The target is a bacterial addiction module toxin of the RelE/StbE family.

Target sequence: MDSYQISWKASAKKELRKIQPQIIPKIIEVVESLAADPYPNGCKKMAGMSSTYRIRKGKYRIIYSVLKNALIIEIIRVGHRQNIYE

Starting minibinder sequence: HKEEEEEKGDRLFAEARRDAASSLTLFKIWKNDPDKKEKRGALAAGYTYAKKSKKTLKELAREAGASREVMRLGRRLFRFVLRLMRRIRRVLRQ

Backbone model:
């Protein structure tokens, strides 16, 4: 069983800081679970993008990519699903 | 009734662990970030999570129904949280 390293894109780091403080621990819990299970139930592959996925936590969406050869998961976007499409 | 009291200890530990993990994650992400203003904000928020975890662990320590294992894990986590709080303070002073 492989364990991935979690890496945060600069934009995702800034987006995380804008999330309400009571929600941040729930987001982090989901993100850290990806290290052991990069394709949890409920994840969806992003159409037209290489190895890029999204998962939901309540009204929030996390977009990430899986760099299998490097064992890296890169967190690309984190935010309220109404705001993340930009 | 005893199972219900052990559930409260389990919930307190899980809450404390989640907050400690959030604090640690913010620390790892931001400790070396060149944006000093954003770094300070993120680390201050992380310190608040660590303080909350510490408070929850103090409550756990008073929970008479918590299992011996949960109490041991709680003490270990408490020591970790104290160390993390010191590390955060050191970076914030720079």
């Amino acid at each position: 069983m492989d364990s991935y390293q979690i890496s945060w894109k600069a934009s995702a780091k800034k987006e995380l800081r804008k999330i309400q403080p009571q929600i941040i621990p729930k987001i982090i819990e989901v993100v850290e679970s990806l290290a052991a299970d990069p394709y949890p139930n409920g994840c969806k592959k992003m159409a037209g993008m290489s190895s890029t996925y999204r998962i939901r936590k309540g009204k929030y969406r996390i977009i990430y990519s899986v760099l299998k050869n490097a064992l890296i998961i890169e967190i690309i976007r984190v935010g309220h699903r109404q705001n993340i499409y930009e | 009734h005893k199972e219900e009291e052990e559930e409260k200890g389990d919930r307190l530990f899980a809450e404390a662990r989640r907050d400690a993990a959030s604090s640690l994650t913010l620390f790892k992400i931001w400790k070396n970030d060149p944006d000093k203003k954003e770094k300070r904000g993120a680390l201050a928020a992380g310190y608040t999570y660590a303080k909350k975890s510490k408070k929850t662990l103090k409550e756990l320590a008073r929970e008479a129904g918590a299992s011996r294992e949960v109490m041991r894990l709680g003490r270990r986590l408490f020591r970790f949280v104290l160390r993390l709080m010191r590390r955060i303070r050191r970076v914030l002073r720079q």

Every structure and binding outcome here is predicted by computer rather than measured.

Problem: Should I expect the binder edits D33→E/Y49→W to boost binding over the starting design, the first baseline?

Solution: No, expect a decline. In the baseline, the binder's loop residue D33 forms a salt bridge with target K13. Its Y49, on helix 2, hydrogen-bonds to the backbone of target P21 and rests against target I24 and P25. The variant cannot be placed reliably on the target. Tryptophan lacks tyrosine's hydroxyl and glutamate is longer than aspartate, so either edit could disturb a polar contact.

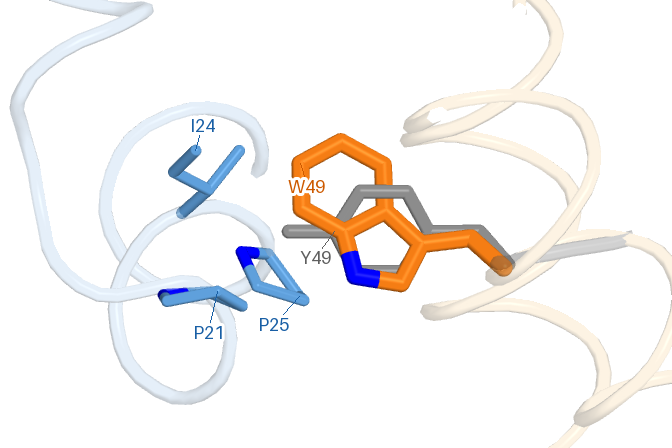
Y49→W overlaid on the baseline pose near target P21, I24 and P25, with the old side chain gray, the new one orange and target residues blue. Throughout, dashed lines are the polar contacts of just the one model drawn; a bond that most other predictions lack is treated as absent in the text.

Problem: What happens to binding if we go with A42→M?

Solution: Predicted binding gets weaker. The binder's A42, on helix 2, only grazes target R17. A long methionine may be hard to fit there, but the variant has no dependable bound structure to confirm this.

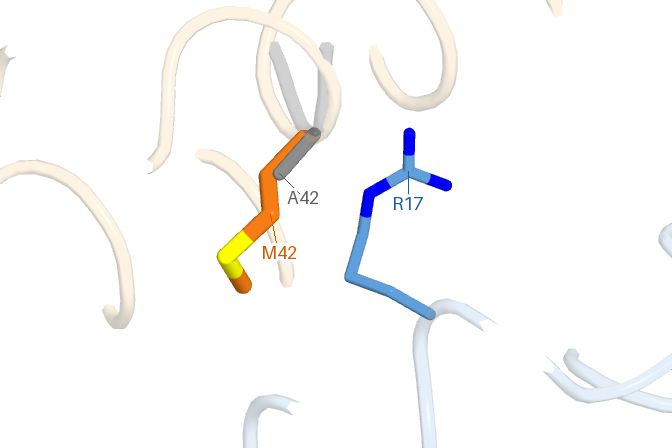
A42→M overlaid on the baseline pose beside target R17.

Problem: Does the binder bind the target better with L26→V/Y49→L?

Solution: No, it is predicted to bind worse. The binder's L26, on helix 1, makes only a glancing contact with target L16, and the new contacts are uncertain. Leucine cannot supply the ring or hydrogen bond of Y49, which makes that edit the likelier cause, though the two are not separated.

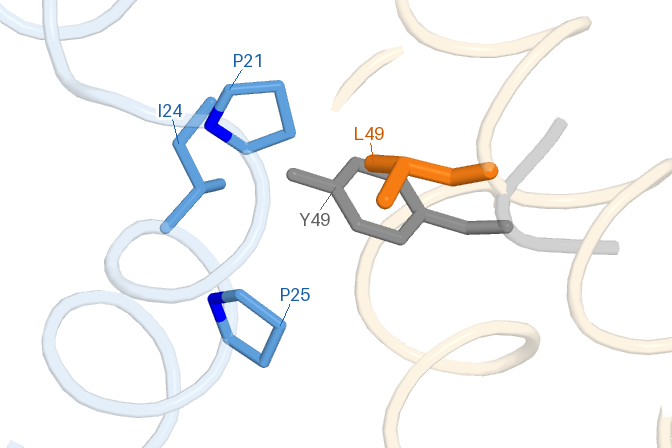
Y49→L with target P21, I24 and P25.

Problem: If A45→L/Y49→N were made, would binding to the target suffer?

Solution: Yes, modelled binding would suffer. The binder's A45, on helix 2, just reaches target R17, and no clear binding mode emerges after the edits. Small, polar asparagine seems a poor substitute for tyrosine against target I24 and P25. With both positions changed, the effect of L45 itself cannot be read.

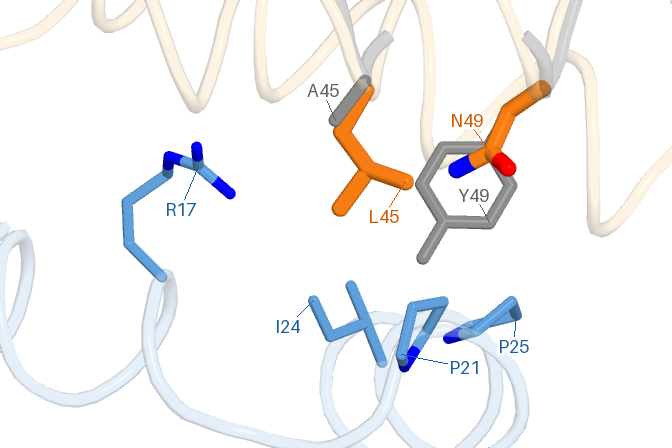
A45→L/Y49→N overlaid on the baseline pose near target R17, P21, I24 and P25.

Problem: Should I expect W30→F to boost binding?

Solution: No, a decline is expected. The binder's W30, on helix 1, lies against target K13 and R17, whose long side chains suit a broad aromatic face. The variant's placement is uncertain, but in this baseline the smaller ring may cover too little of them.

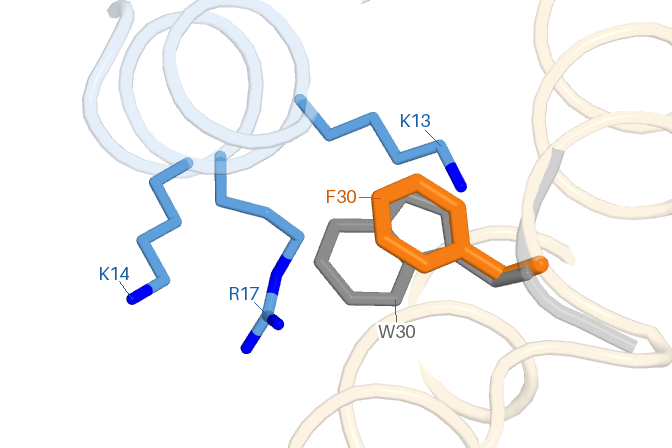
W30→F with target K13, K14 and R17.

Problem: What happens to binding if we go with A21→L/I29→L?

Solution: Predicted binding improves greatly, and both edits enter the baseline. On binder helix 1, L29 keeps isoleucine's contacts with target W8 and K13 and adds a backbone hydrogen bond to K13. L21 only brushes target I28, where alanine brushed I28 and E32. The binder's R18 gains packing against target E29, while its T25 loses a hydrogen bond to target E32. Leucine suits a helix better than isoleucine and may seat this one better, but neither edit can take sole credit.

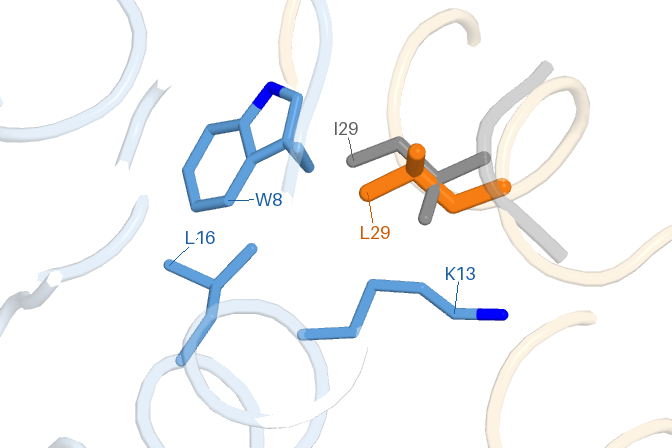
I29→L with target W8, K13 and L16.

Problem: Does the binder bind the target better with L21→Y/L29→D?

Solution: No, the prediction is far worse. No reliable complex remains to inspect. Aspartate puts a short, charged group where the binder's L29 covered target W8 and K13, probably sacrificing nonpolar contact. The bulky tyrosine near target I28 may also contribute.

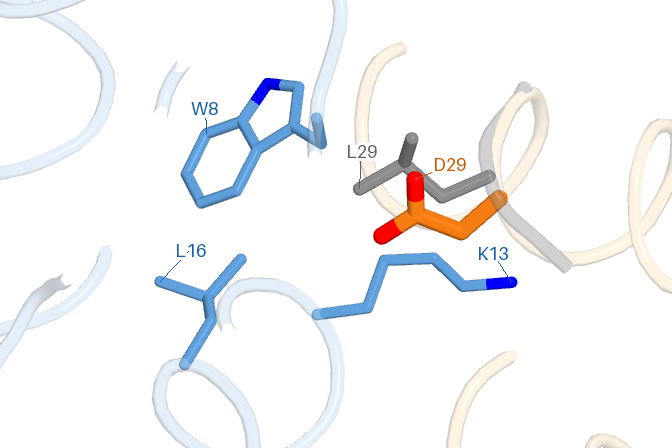
L29→D overlaid on the baseline pose near target W8, K13 and L16.

Problem: If R18→H/T25→V were made, would binding suffer?

Solution: Yes, computed binding would suffer badly. On binder helix 1, R18 forms a salt bridge with target E29, and T25 sits against target I28. Histidine is shorter and mostly uncharged, while valine removes threonine's hydroxyl. Without a trustworthy pose, the loss cannot be assigned to either.

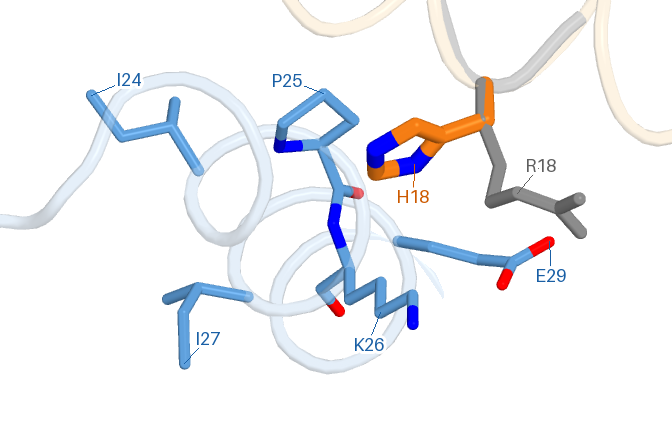
R18→H overlaid on the baseline pose near target P25, K26 and E29.

Problem: Should I expect S22→M/L29→V to boost binding?

Solution: No, expect a steep decline. The binder's small S22, on helix 1, fits against target P25, where methionine may be crowded. Valine is shorter and less helix-friendly than L29 and may reach target W8 and K13 poorly. Both ideas are tentative, since the variant's position is unresolved.

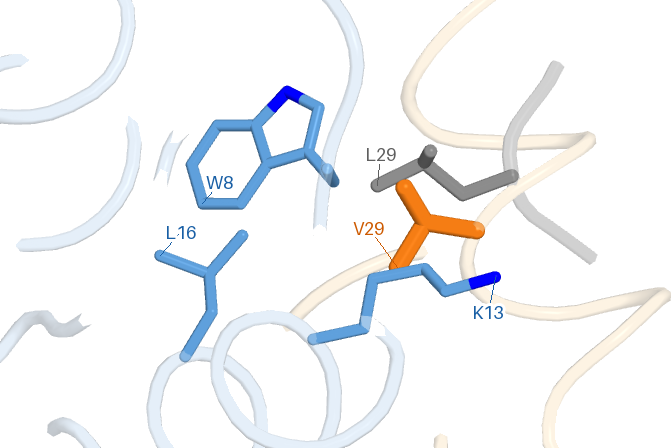
L29→V with target W8, K13 and L16.

Problem: What happens to binding if we go with A45→L alone?

Solution: It improves greatly in the prediction, and L45 joins the baseline. Where alanine skimmed target R17, leucine reaches target P21, a good nonpolar partner. The binder also gains a salt bridge from its E38 to target R17, and packing from its R18 to target P25. The earlier decline with A45→L/Y49→N therefore probably reflects losing tyrosine, although the baseline differed then.

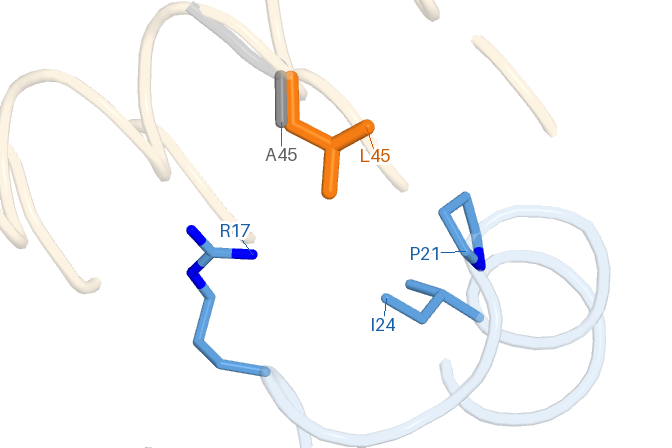
A45→L with target R17, P21 and I24.

Problem: Does the binder bind the target better with S22→A/A44→K?

Solution: Yes, it is predicted to bind better, and both edits are carried forward. The binder's A22 keeps serine's contact with target P25, and its R18 now also lies against target K26. Position 44, on helix 2, has no lasting target contact before or after. Alanine may suit the helix and the nonpolar proline better than serine, but the contacts do not settle which edit helps.

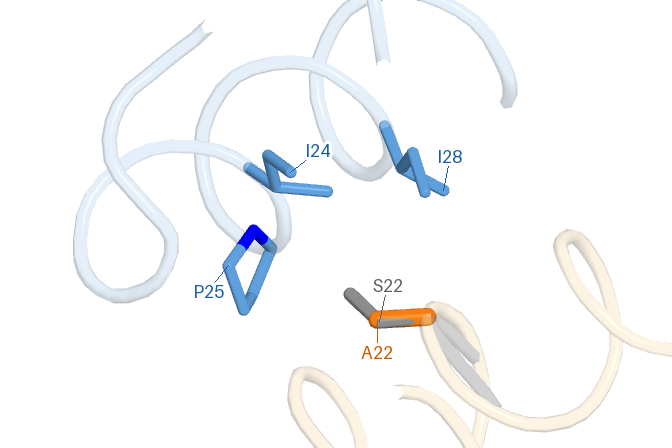
S22→A with target I24, P25 and I28.

Problem: If T25→W/A42→W were made, would binding suffer?

Solution: Yes, predicted binding would suffer. The binder's W25 keeps target I28, adds target I6 and W8, and hydrogen-bonds to target E32. Its W42 extends from target R17 to L16 and I24. However, binder L21 loses target I28, and binder W30 trades target R17 for L16. The large rings may gain their contacts by displacing useful neighbours.

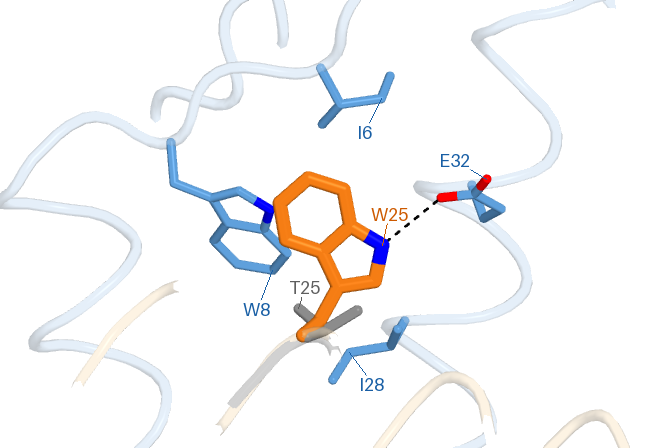
T25→W with target I6, W8, I28 and E32.

Problem: Should I expect E38→L/G41→I to boost binding?

Solution: No, expect it to fall. On binder helix 2, leucine cannot keep E38's salt bridge with target R17, and I41, like glycine, hardly meets that arginine. Binder A42 loses its contact with it too. The missing charge pair is a plausible cause, though added bulk at 41 may share the blame.

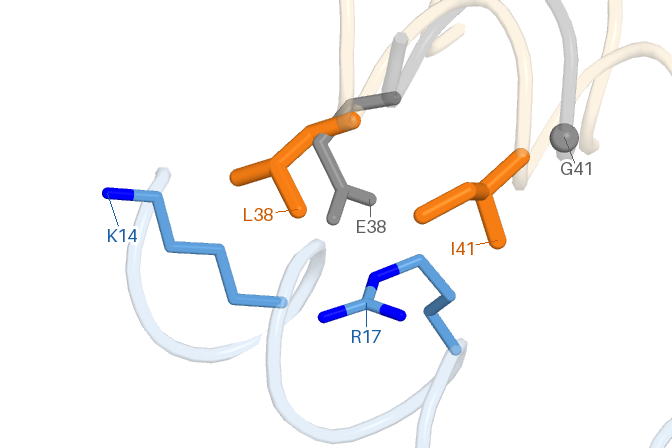
E38→L/G41→I with target K14 and R17.

Problem: What happens to binding if we go with D33→Y/L45→M?

Solution: Modelled binding gets much weaker. Tyrosine gives up D33's salt bridge with target K13 and finds no stable partner. Binder L45, which in this baseline lightly touches target R17, P21 and I24, becomes a methionine leaning on target Q22. The binder also loses L29's backbone hydrogen bond, R18's packing with target P25 and Y49's packing with target P21. Such scattered losses suggest that the pair shifts the whole interface.

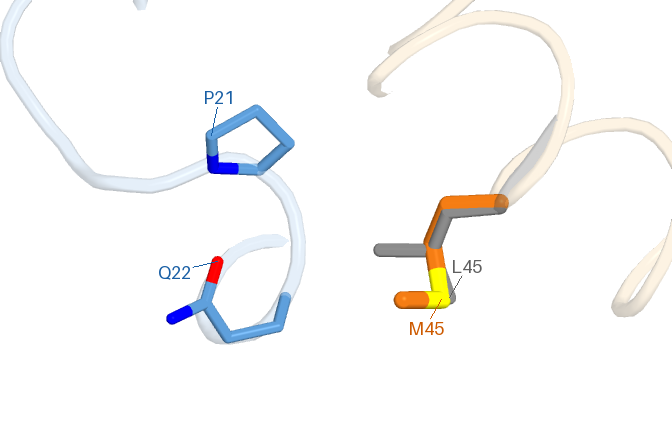
L45→M near target P21 and Q22, with the baseline binder overlaid on the variant's pose.

Problem: Does the binder bind the target better with W30→E?

Solution: No, computed binding is worse. Glutamate exchanges tryptophan's packing against target K13 and R17 for a salt bridge with R17. That arginine also gains a salt bridge with binder D33 and contact with binder E38, but loses binder A42. Binder T25 regains its hydrogen bond to target E32. The added polar contacts apparently do not make up for an aromatic face.

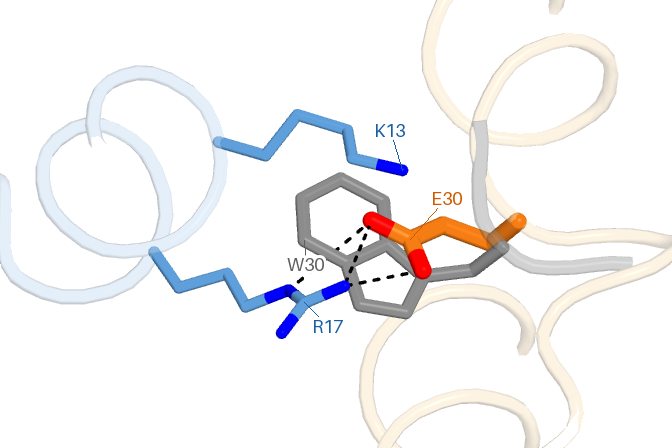
W30→E with target K13 and R17.

Problem: If D19→S were made, would binding suffer?

Solution: No, it is predicted to hold steady, and the baseline stays as it is. The binder's D19, on helix 1, scarcely reaches target P25, and serine makes no persistent contact, so there seems little to lose.

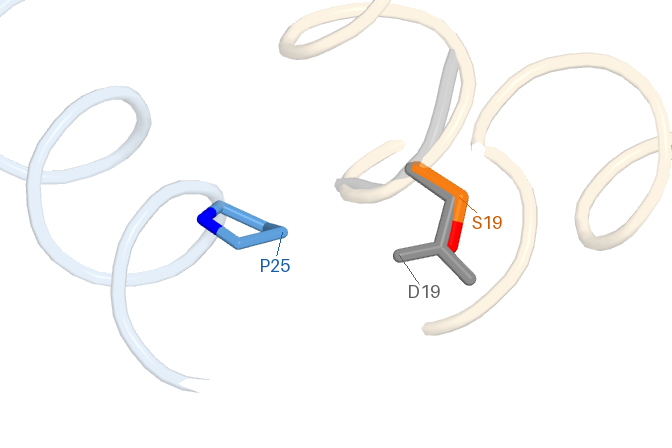
D19→S with target P25.

Problem: Should I expect L26→V alone to boost binding?

Solution: No, expect essentially no change, so the baseline keeps L26. A faint contact with target L16 gives way to a faint one with target I28. This supports Y49→L as the costly half of L26→V/Y49→L, allowing for the different baseline.

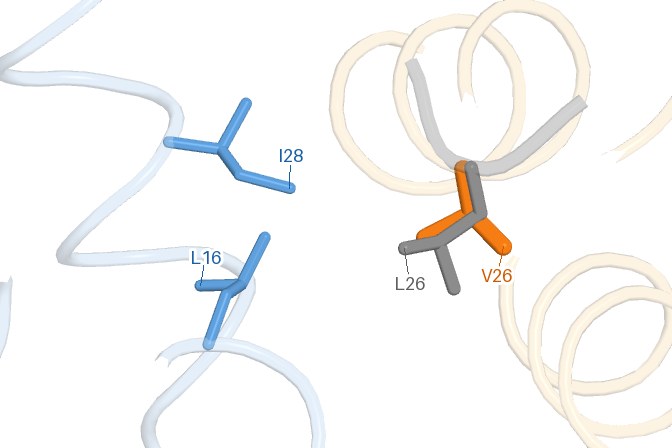
L26→V with target L16 and I28.

Problem: What happens to binding if we go with R18→I?

Solution: Predicted binding is roughly unchanged, and the edit is not kept. Isoleucine still rests against target P25 and E29 but loses the salt bridge and the contact with target K26. The charge thus appears dispensable in this baseline when packing is preserved.

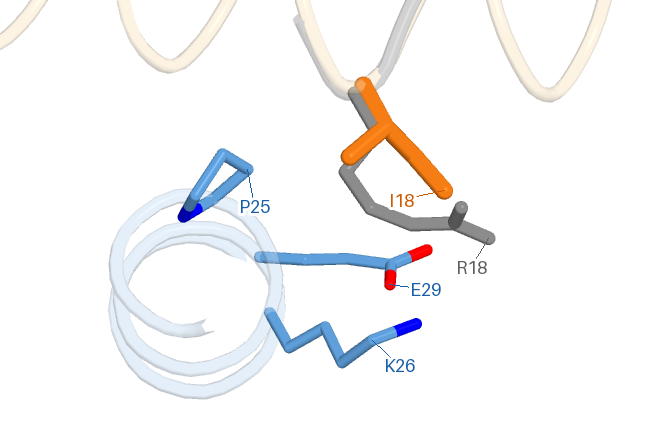
R18→I with target P25, K26 and E29.

Problem: Does the binder bind the target better with D19→Y/W30→F?

Solution: No, the prediction is about the same, and the baseline stands. Binder Y19 turns a marginal contact with target P25 into packing, and F30 covers target K13 and R17 as tryptophan did. The binder loses L29's backbone hydrogen bond and D33's salt bridge to target K13, plus Y49's packing with target P21. W30→F alone hurt the starting design, so either Y19 compensates or the improved baseline tolerates a smaller ring.

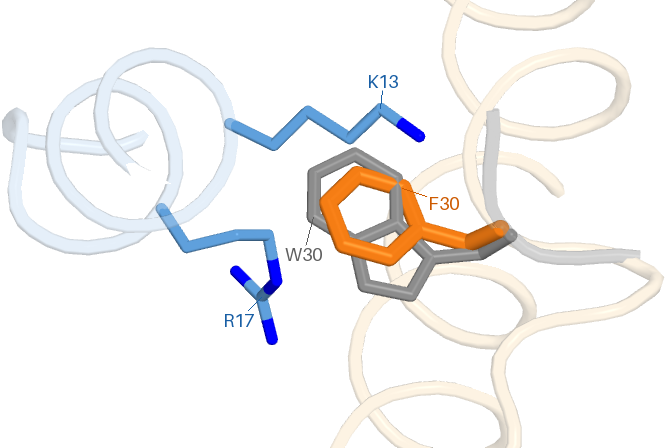
W30→F with target K13 and R17.

The best design overall carries A21→L/S22→A/I29→L/A44→K/A45→L. It has a confidently modelled interface and is predicted to bind far better than the start.

Final sequence: HKEEEEEKGDRLFAEARRDALASLTLFKLWKNDPDKKEKRGALKLGYTYAKKSKKTLKELAREAGASREVMRLGRRLFRFVLRLMRRIRRVLRQ

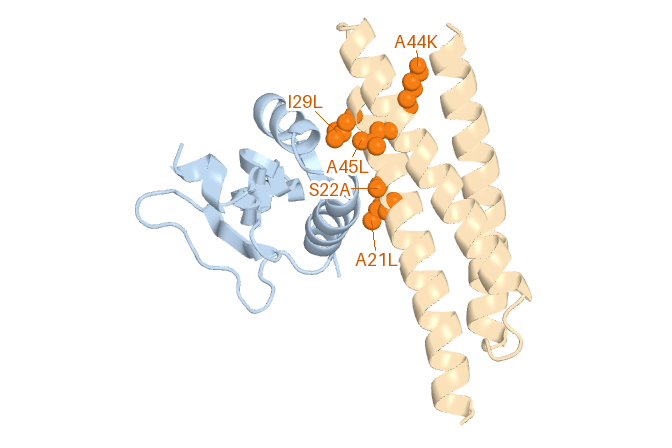
The final complex, with the target pale blue, the binder pale orange and side chains that differ from the start shown as orange spheres.

The predictions favor a binder that lays moderately sized nonpolar side chains over this target and pairs acids with its basic residues. On binder helix 1, that means leucine at 29 against target W8 and K13, an aromatic ring at 30 across target K13 and R17, and a small residue at 22 against target P25, with binder L21 and T25 meeting target I28. On helix 2, they favor leucine at 45, the one gain traced to a single edit, and tyrosine at 49, which hydrogen-bonds to the backbone of target P21 and covers P21, I24 and P25. Binder D33 and E38 supply the partners for target K13 and R17, though these preferences, like several others, rest on paired edits.

Binder positions 18, 19 and 26 tolerate some change. The predictions argue against replacing Y49, shortening L29, putting an acid at 30 or swapping the acids at 33 and 38 for hydrophobic residues. Variants with added bulk at 22, 25, 41 or 42 also fare worse, even where the larger side chains make new contacts.